A binder for this site on a MalT-like TPR region domain-containing protein faced a mixed chemical problem. The surface is almost entirely helical, and its aromatic and aliphatic side chains lie among carboxylates, amides and a few basic groups. Covering the greasy parts means taking water away from their polar neighbours, which then need other partners.

The target sequence: MSTETMDVFHKKTAVTLFNGVWDLMEKETRSQQETDAMIHMAHASRYHWEQAGNALNLSRGEWQISRVYAILGRAEPALYHAHRNLEICLSNEIRDFDLAYAYEALARAYLTAGDGTKYSEYMETAILAAGQIDKEENRTLLENDLNQLKLHAAKLGW

The starting binder, a nanobody: QVQLQESGGGLVQPGGSLRLSCAASGFNLDDQVMNWVRQAPGEGREWVSSIGWDVDTTYYADSVKGRFTIARDNVKNTLYLLMDSLKSDDTAVYYCARLRGMMAEDDPGYVSWGQGTQVTVSS

Folding the sequences together gives this model.
Amino acid sequence: MSTETMDVFHKKTAVTLFNGVWDLMEKETRSQQETDAMIHMAHASRYHWEQAGNALNLSRGEWQISRVYAILGRAEPALYHAHRNLEICLSNEIRDFDLAYAYEALARAYLTAGDGTKYSEYMETAILAAGQIDKEENRTLLENDLNQLKLHAAKLGW
Amino acid sequence: QVQLQESGGGLVQPGGSLRLSCAASGFNLDDQVMNWVRQAPGEGREWVSSIGWDVDTTYYADSVKGRFTIARDNVKNTLYLLMDSLKSDDTAVYYCARLRGMMAEDDPGYVSWGQGTQVTVSS
């Protein structure tokens, strides 16, 4: 199989898996099989991007893995992948929408970890970054995520 | 199965009004960022308005601010766009679309689309 054919396979598979993770993340409840699939698919998507993707694809793969673990209440892996997300963005001068979402991932992961100080630090950074997003619809998307996260933190007394 | 179906388009004179509807099934509108997007002939897609899943947070493109109103009826699971003071530049097919968060590639994360409803503003 040619290198070009393998690259197409990796990219297509990475996208299909990423979208499948979204389908599972949006469910109100998940069976054990669905939870296992969600975790495996997120990591598999990220791995396929390693083979044929660019830094942007890698950073978004890390973002999704972090979100998966935050949804499942697993703070340590949520933090690990959120930090990887930010690291890839900074190392590759990825800015705007993706950098702002890296800060959102860290705020969410620290909320999951119960670290109010770090949560507040990254939430403030994420809000400032959101204000710099060029496309209005992209800014709206992140602002809605941050508002929901703030409501969750408020229920905890933060 | 996720489905979106727009209605309420038509032919209207400049300065006129229309109300578009988008009936949703297969998901709840109140836990998604929902959007109106339009496409004029030969043009790319243009974002028009969004409504977030938190109550009453609405967003508008500069070109429609003050003229258009987005709303959601969670009981009917229906999204609306009230269009006032219509101009010829508003002529387009209008789609409701479900915006998902970050996507794997560069494109915006619209993951579900309706079939669209034609709005034509002419004298």

Every structure and binding outcome here is a prediction, with no experimental measurement behind it. A script chose the substitutions, and each design was built on and compared with the best one so far, called the reference. Residues are numbered sequentially along each chain, without an antibody numbering scheme.

## Design 1: Y110V

For predicted binding to the target, Y110V was inconsequential. In the binder's CDR3 loop, Tyr110 had rested against the target's Glu137 and hydrogen-bonded to it, whereas valine found no lasting partner. The binder's Arg45 picked up a salt bridge to the same glutamate, which may have offset the loss. The starting design remained the reference.

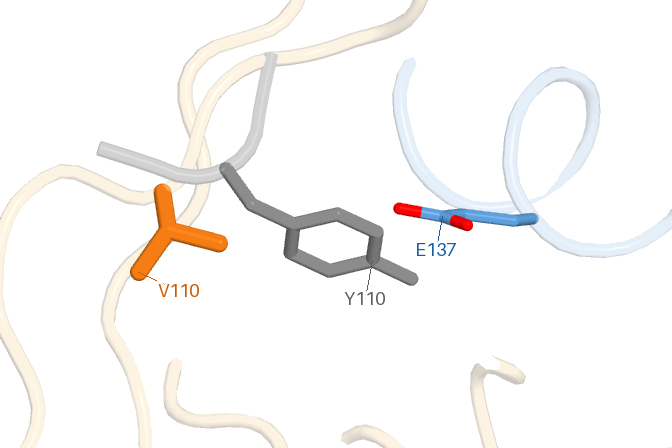
Y110V beside the target's Glu137, with the old side chain in gray, the new one in orange and target residues in blue. In every panel, a dashed line is a polar contact in that particular model; the text goes by what most predictions agree on, which may be fewer bonds.

## Design 2: M102Q

Given M102Q, the model expected diminished binding. Met102, in CDR3, had nestled among the target's Arg60, Trp63, Phe97 and Tyr101. Glutamine kept the backbone hydrogen bond to the target's Trp22 and added a hydrogen bond to its Asp98, but lost touch with Phe97. A polar amide probably suited this aromatic pocket less well than methionine's greasy thioether.

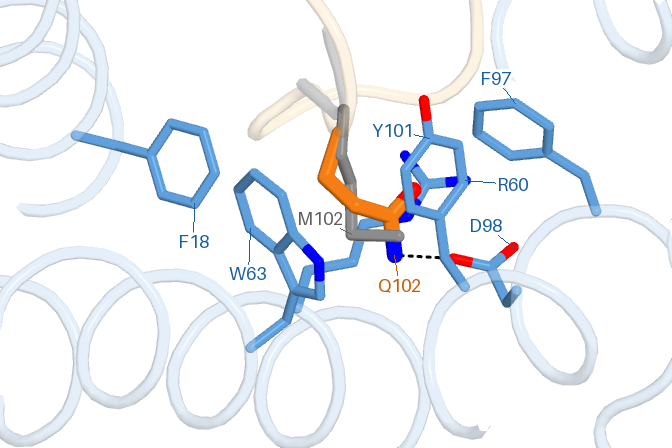
M102Q among the target's Arg60, Trp63, Phe97, Asp98 and Tyr101.

## Design 3: R100M

The R100M variant came with a loss of predicted affinity. Arg100, also in CDR3, had lain against the target's Trp22 while forming salt bridges with its Asp23 and Glu26. Methionine preserved only the tryptophan contact, suggesting that a long chain without the positive charge was not enough.

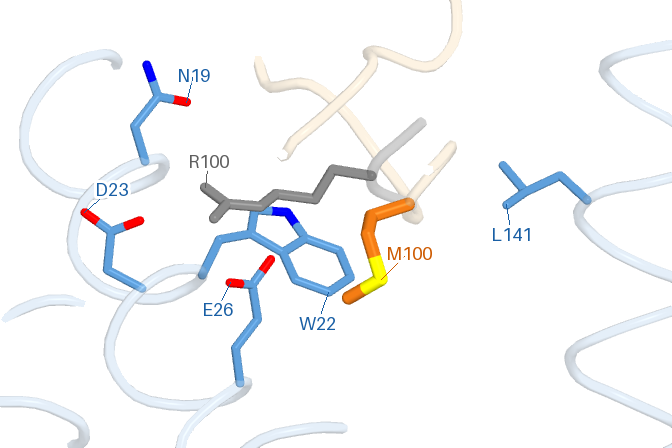
R100M near the target's Trp22, Asp23 and Glu26.

## Design 4: R100W

Introducing R100W gave looser binding in the model. Tryptophan could not replace the salt bridges to the target's Asp23 and Glu26, and despite its broad ring it made no stable contact with Trp22 or any other target residue. Arginine stayed.

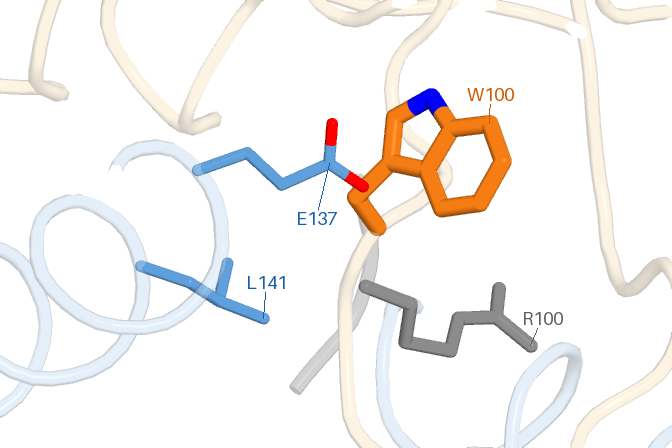
R100W with the target's Glu137 and Leu141, the old binder overlaid on the new pose.

## Design 5: Y59H + A104L

Upon Y59H + A104L, the complex was predicted to form less readily. In CDR2, histidine kept tyrosine's contact with the target's Thr140 but not with Asn144. In CDR3, leucine touched the target's Val15, Phe18 and Trp49 just as alanine had, yet the backbone hydrogen bond to Asn57 disappeared. The bulkier side chain may have displaced the loop, although either substitution could have been responsible for the outcome.

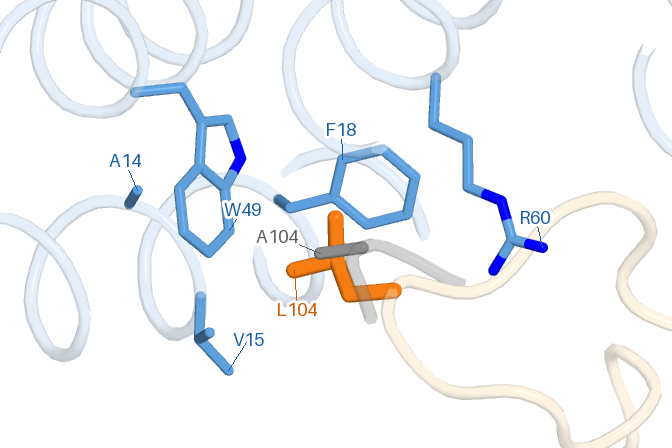
A104L beside the target's Val15, Phe18 and Trp49.

## Design 6: M102Y

Between the reference and the M102Y variant, neither stood out as the better predicted binder. Tyrosine retained methionine's partners, including the target's Phe97, and added a hydrogen bond to its Asp98. Nearby, the binder's Asp107 gained a salt bridge to the target's Arg60, while the binder's Arg98 lost its bridge to Glu26. Gains and losses apparently cancelled, and the reference was unchanged.

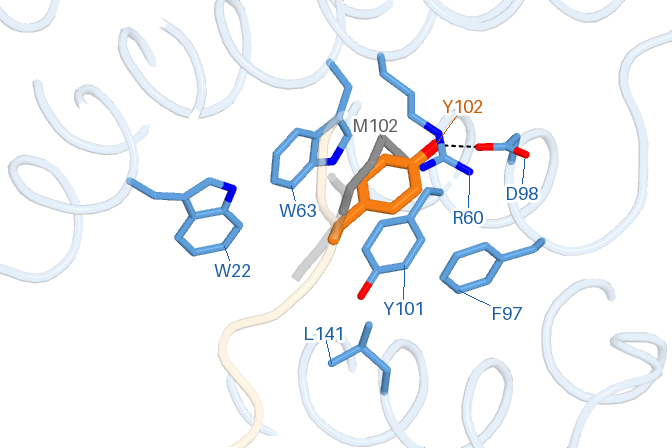
M102Y among the target's Trp22, Trp63, Phe97, Asp98 and Tyr101.

## Design 7: Y59F

Y59F made no real difference to computed binding. Without its hydroxyl, the CDR2 ring still leaned on the target's Thr140, and it traded contact with Asn144 for Glu143. The hydroxyl therefore seemed to contribute little, and the substitution was not kept.

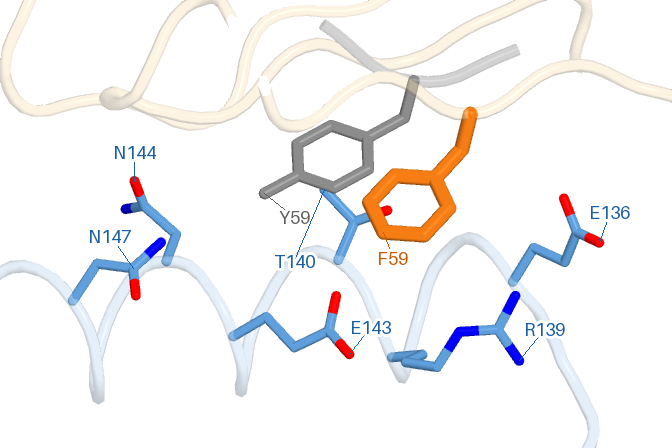
Y59F alongside the target's Thr140, Glu143 and Asn144.

## Design 8: Y59W

Given Y59W, the model expected improved binding. Tryptophan covered the target's Thr140 and Asn144, as tyrosine had, and also reached Glu143 and hydrogen-bonded to it. The likely advantage was an indole wide enough to span this turn of helix, with an NH to donate. This design became the reference.

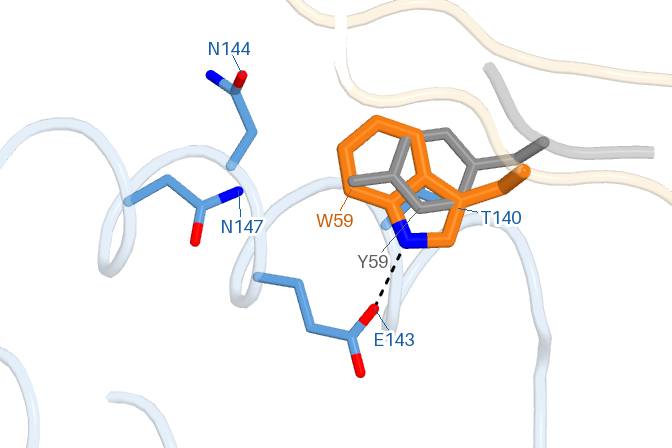
Y59W alongside the target's Thr140, Glu143, Asn144 and Asn147.

## Design 9: D54V + M102P

The D54V + M102P variant brought a gain in predicted affinity. In CDR2, Asp54 had touched only the target's Gln148, while valine also met Asn147 and the hydrophobic Leu151. In CDR3, proline kept the backbone hydrogen bond to the target's Trp22 and the contacts with its Trp63, Phe97 and Tyr101, though not with Arg60.

Valine may have been easier to bury than a carboxylate, and proline may have stiffened the loop, but neither was tested alone. Both were carried forward.

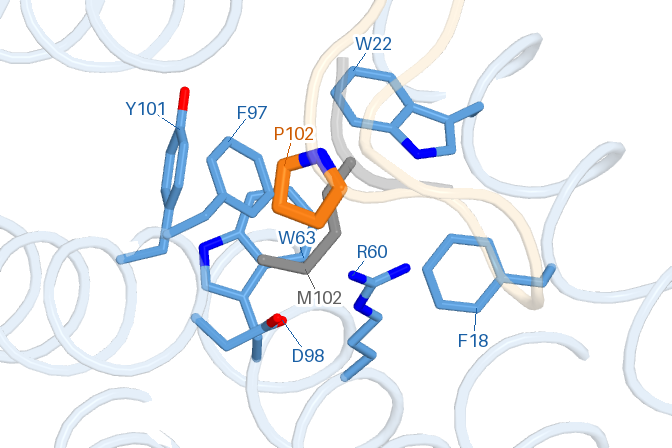
M102P among the target's Trp22, Arg60, Trp63, Phe97 and Tyr101.

## Design 10: R100K

With R100K introduced, modelled binding held steady. Lysine still lay against the target's Trp22 and paired with its Glu26, although the bridge to Asp23 went, as did the one from the binder's Arg98 to Glu26. A long, positively charged side chain seemed to meet the main requirement. The reference kept arginine.

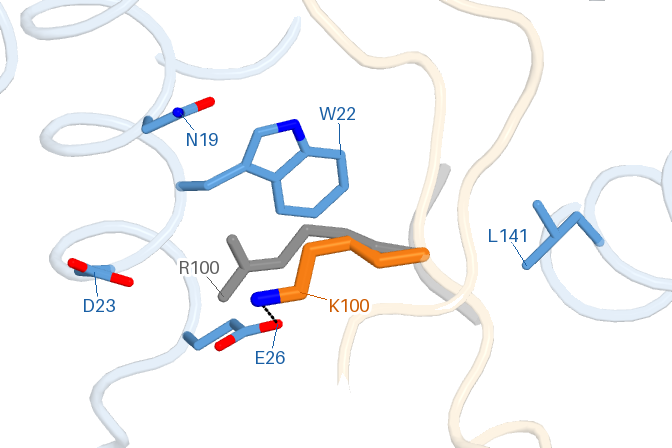
R100K near the target's Trp22, Asp23 and Glu26.

## Design 11: R100T

Upon R100T, the modelled complex formed far less readily. Threonine managed a hydrogen bond to the target's Glu26, but gave up arginine's salt bridges and its contact with Trp22. Being short as well as neutral, it probably could do neither of arginine's jobs.

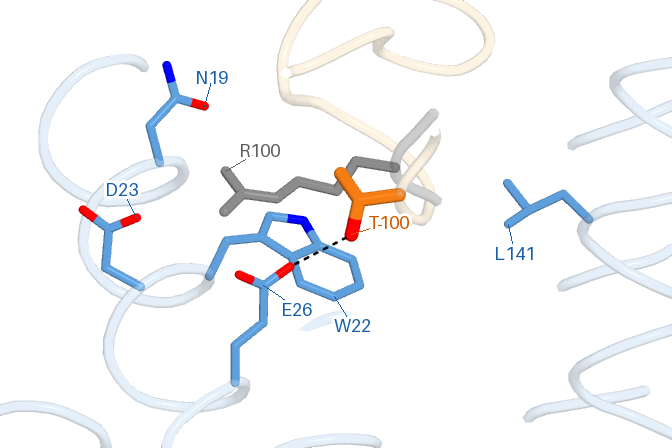
R100T near the target's Trp22, Asp23 and Glu26.

## Design 12: W53F + R100N

Of the reference and the W53F + R100N variant, the better predicted binder was the reference, by a wide margin. Phe53 in CDR2 kept the backbone hydrogen bond to the target's Asn144 and leaned on that residue instead of Gln148. The binder's Asn100 touched the target's Trp22 and hydrogen-bonded to Glu26, but made no salt bridges. The missing charge fitted the earlier losses at position 100, though a cost from W53F could not be excluded.

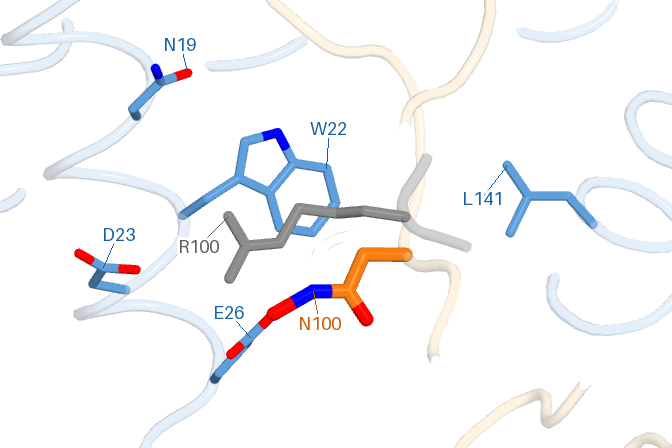
R100N near the target's Trp22, Asp23 and Glu26.

## Design 13: M103D

For predicted binding to the target, M103D was beneficial. The contacts did not explain why, since this CDR3 position made the same backbone hydrogen bond to the target's Arg60 before and after. A negative charge near that arginine might have helped, but no salt bridge appeared between them. Asp103 joined the reference.

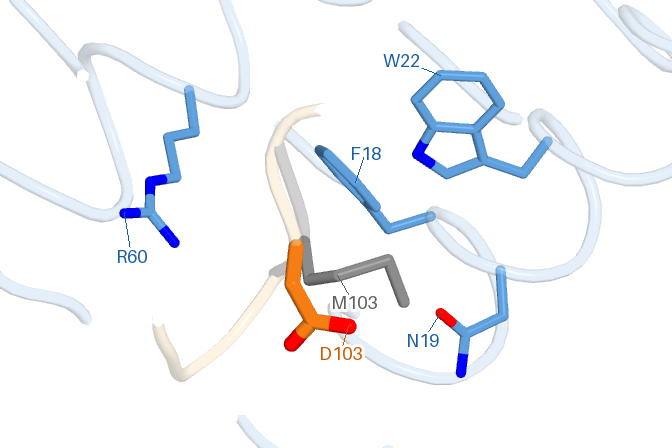
M103D with the target's Phe18, Asn19, Trp22 and Arg60.

## Design 14: V55T + T57F

Given V55T + T57F, both in CDR2, the model expected weaker binding. Val55 had only grazed the target's Asn147, and its replacement met Leu151. Thr57 had hydrogen-bonded to that same asparagine, which phenylalanine could merely rest against. The binder's Ser50 also lost its hydrogen bond to the target's Thr140. These polar losses plausibly outweighed the new packing, though the substitutions were not separated.

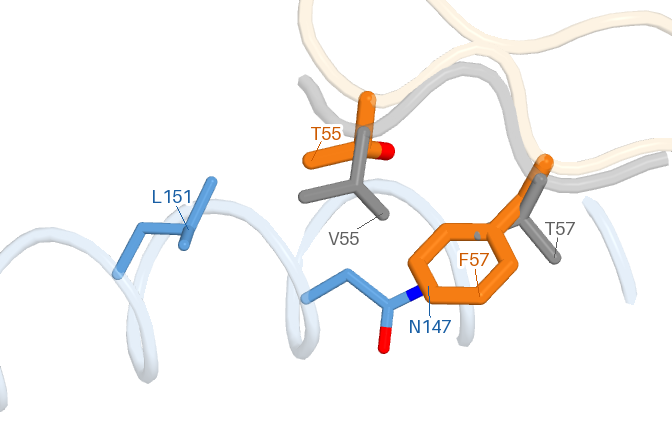
V55T + T57F beside the target's Asn147 and Leu151.

## Design 15: Y110A

The Y110A variant showed a loss of predicted affinity. Alanine gave up the hydrogen bond to the target's Glu137, and the binder's Val54 slipped off the target's Leu151. Valine had been tolerated at position 110, but in an earlier reference and with a new salt bridge from the binder's Arg45. No such compensation appeared here, which may account for the difference.

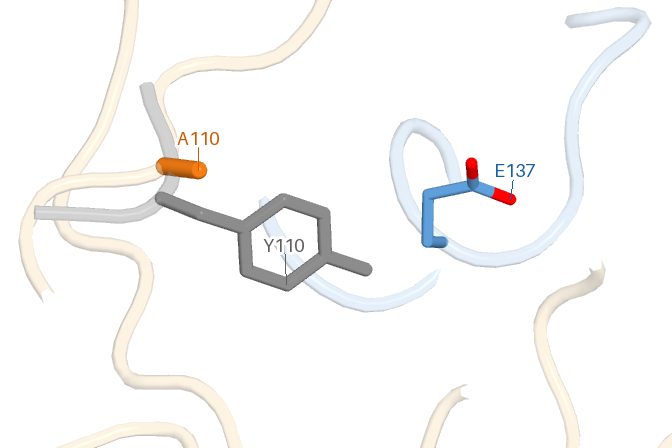
Y110A beside the target's Glu137.

## Design 16: G52R

Introducing G52R gave much looser binding in the model. Like glycine, arginine at this CDR2 position only brushed the target's Asn144. Elsewhere, however, the binder's Ser50 parted from the target's Thr140, and the binder's Val33 from the target's Leu141. Fitting a large side chain where there had been none probably disturbed how the nanobody sat on the helix.

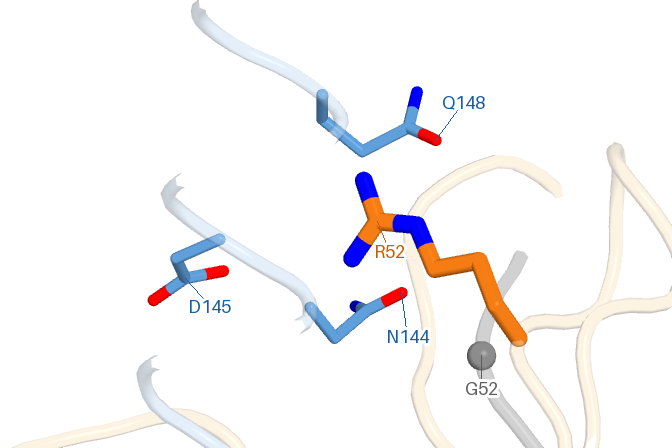
G52R near the target's Asn144, Asp145 and Gln148.

## Design 17: R98Y + G101T

Upon R98Y + G101T, both in CDR3, the complex was predicted to form far less readily. Tyrosine hardly reached the target's Glu26, with which Arg98 had formed a salt bridge. Threonine pressed against the target's Phe97, Tyr101 and Leu141, which glycine had only skimmed, while the binder's Ser50 came away from Thr140. Lost charge, crowding or both could have been the cause.

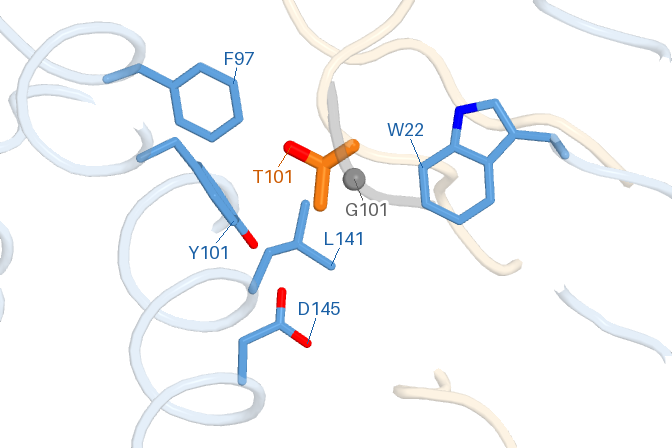
G101T among the target's Trp22, Phe97, Tyr101 and Leu141.

## Design 18: S50T

Between the reference and the S50T variant, the prediction favored neither. At this CDR2 position, threonine touched and hydrogen-bonded to the target's Thr140 just as serine had. The extra methyl group seemed to add little, and serine stayed.

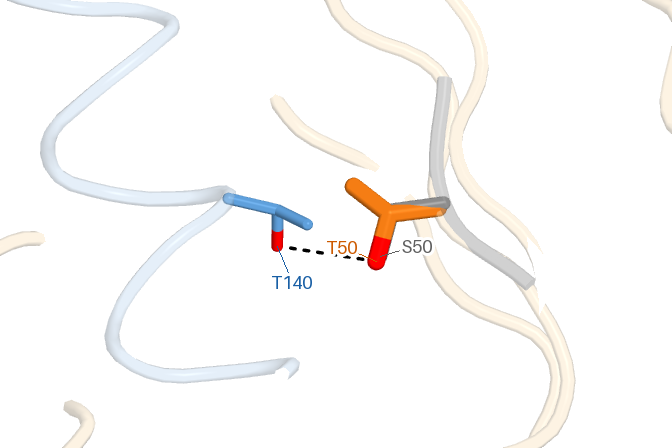
S50T beside the target's Thr140.

## The resulting nanobody

The best design overall carried D54V + Y59W + M102P + M103D. It was predicted to bind far better than the starting nanobody, and its interface was modelled with confidence.

Its sequence: QVQLQESGGGLVQPGGSLRLSCAASGFNLDDQVMNWVRQAPGEGREWVSSIGWVVDTTWYADSVKGRFTIARDNVKNTLYLLMDSLKSDDTAVYYCARLRGPDAEDDPGYVSWGQGTQVTVSS

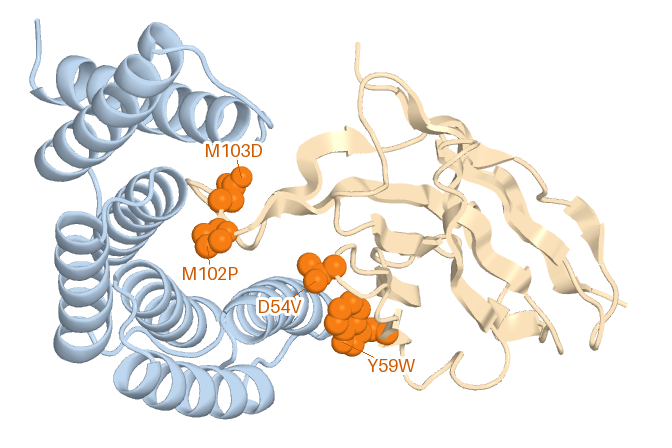
The whole final complex, with the target in pale blue, the binder in pale orange and the side chains that differ from the start as orange spheres.

## What this target wants

In CDR3, the predictions favored a long, positive side chain at position 100, lying against the target's Trp22 and reaching its Glu26. Arginine and lysine both served, and every design with a neutral residue there fared worse. Position 102 faced an aromatic pocket that accepted methionine, tyrosine or, alongside D54V, proline, while glutamine was disfavored. Aspartate was preferred to methionine at 103. Tyr110 supplied a hydrogen bond to the target's Glu137, and trimming it to alanine carried a predicted cost.

Along the target helix from Thr140 to Leu151, the predictions favored tryptophan at binder position 59 and accepted either small hydroxyl side chain at 50. A hydrophobic valine at 54 also looked useful, though it was only tested together with M102P.

Added bulk was otherwise risky. Arginine in place of the binder's Gly52 was strongly disfavored, and paired substitutions that enlarged its Thr57, Gly101 or Ala104 all lost ground, in each case with a hydrogen bond or salt bridge missing. The predictions favored keeping those positions small and adding surface only where the existing polar contacts survived.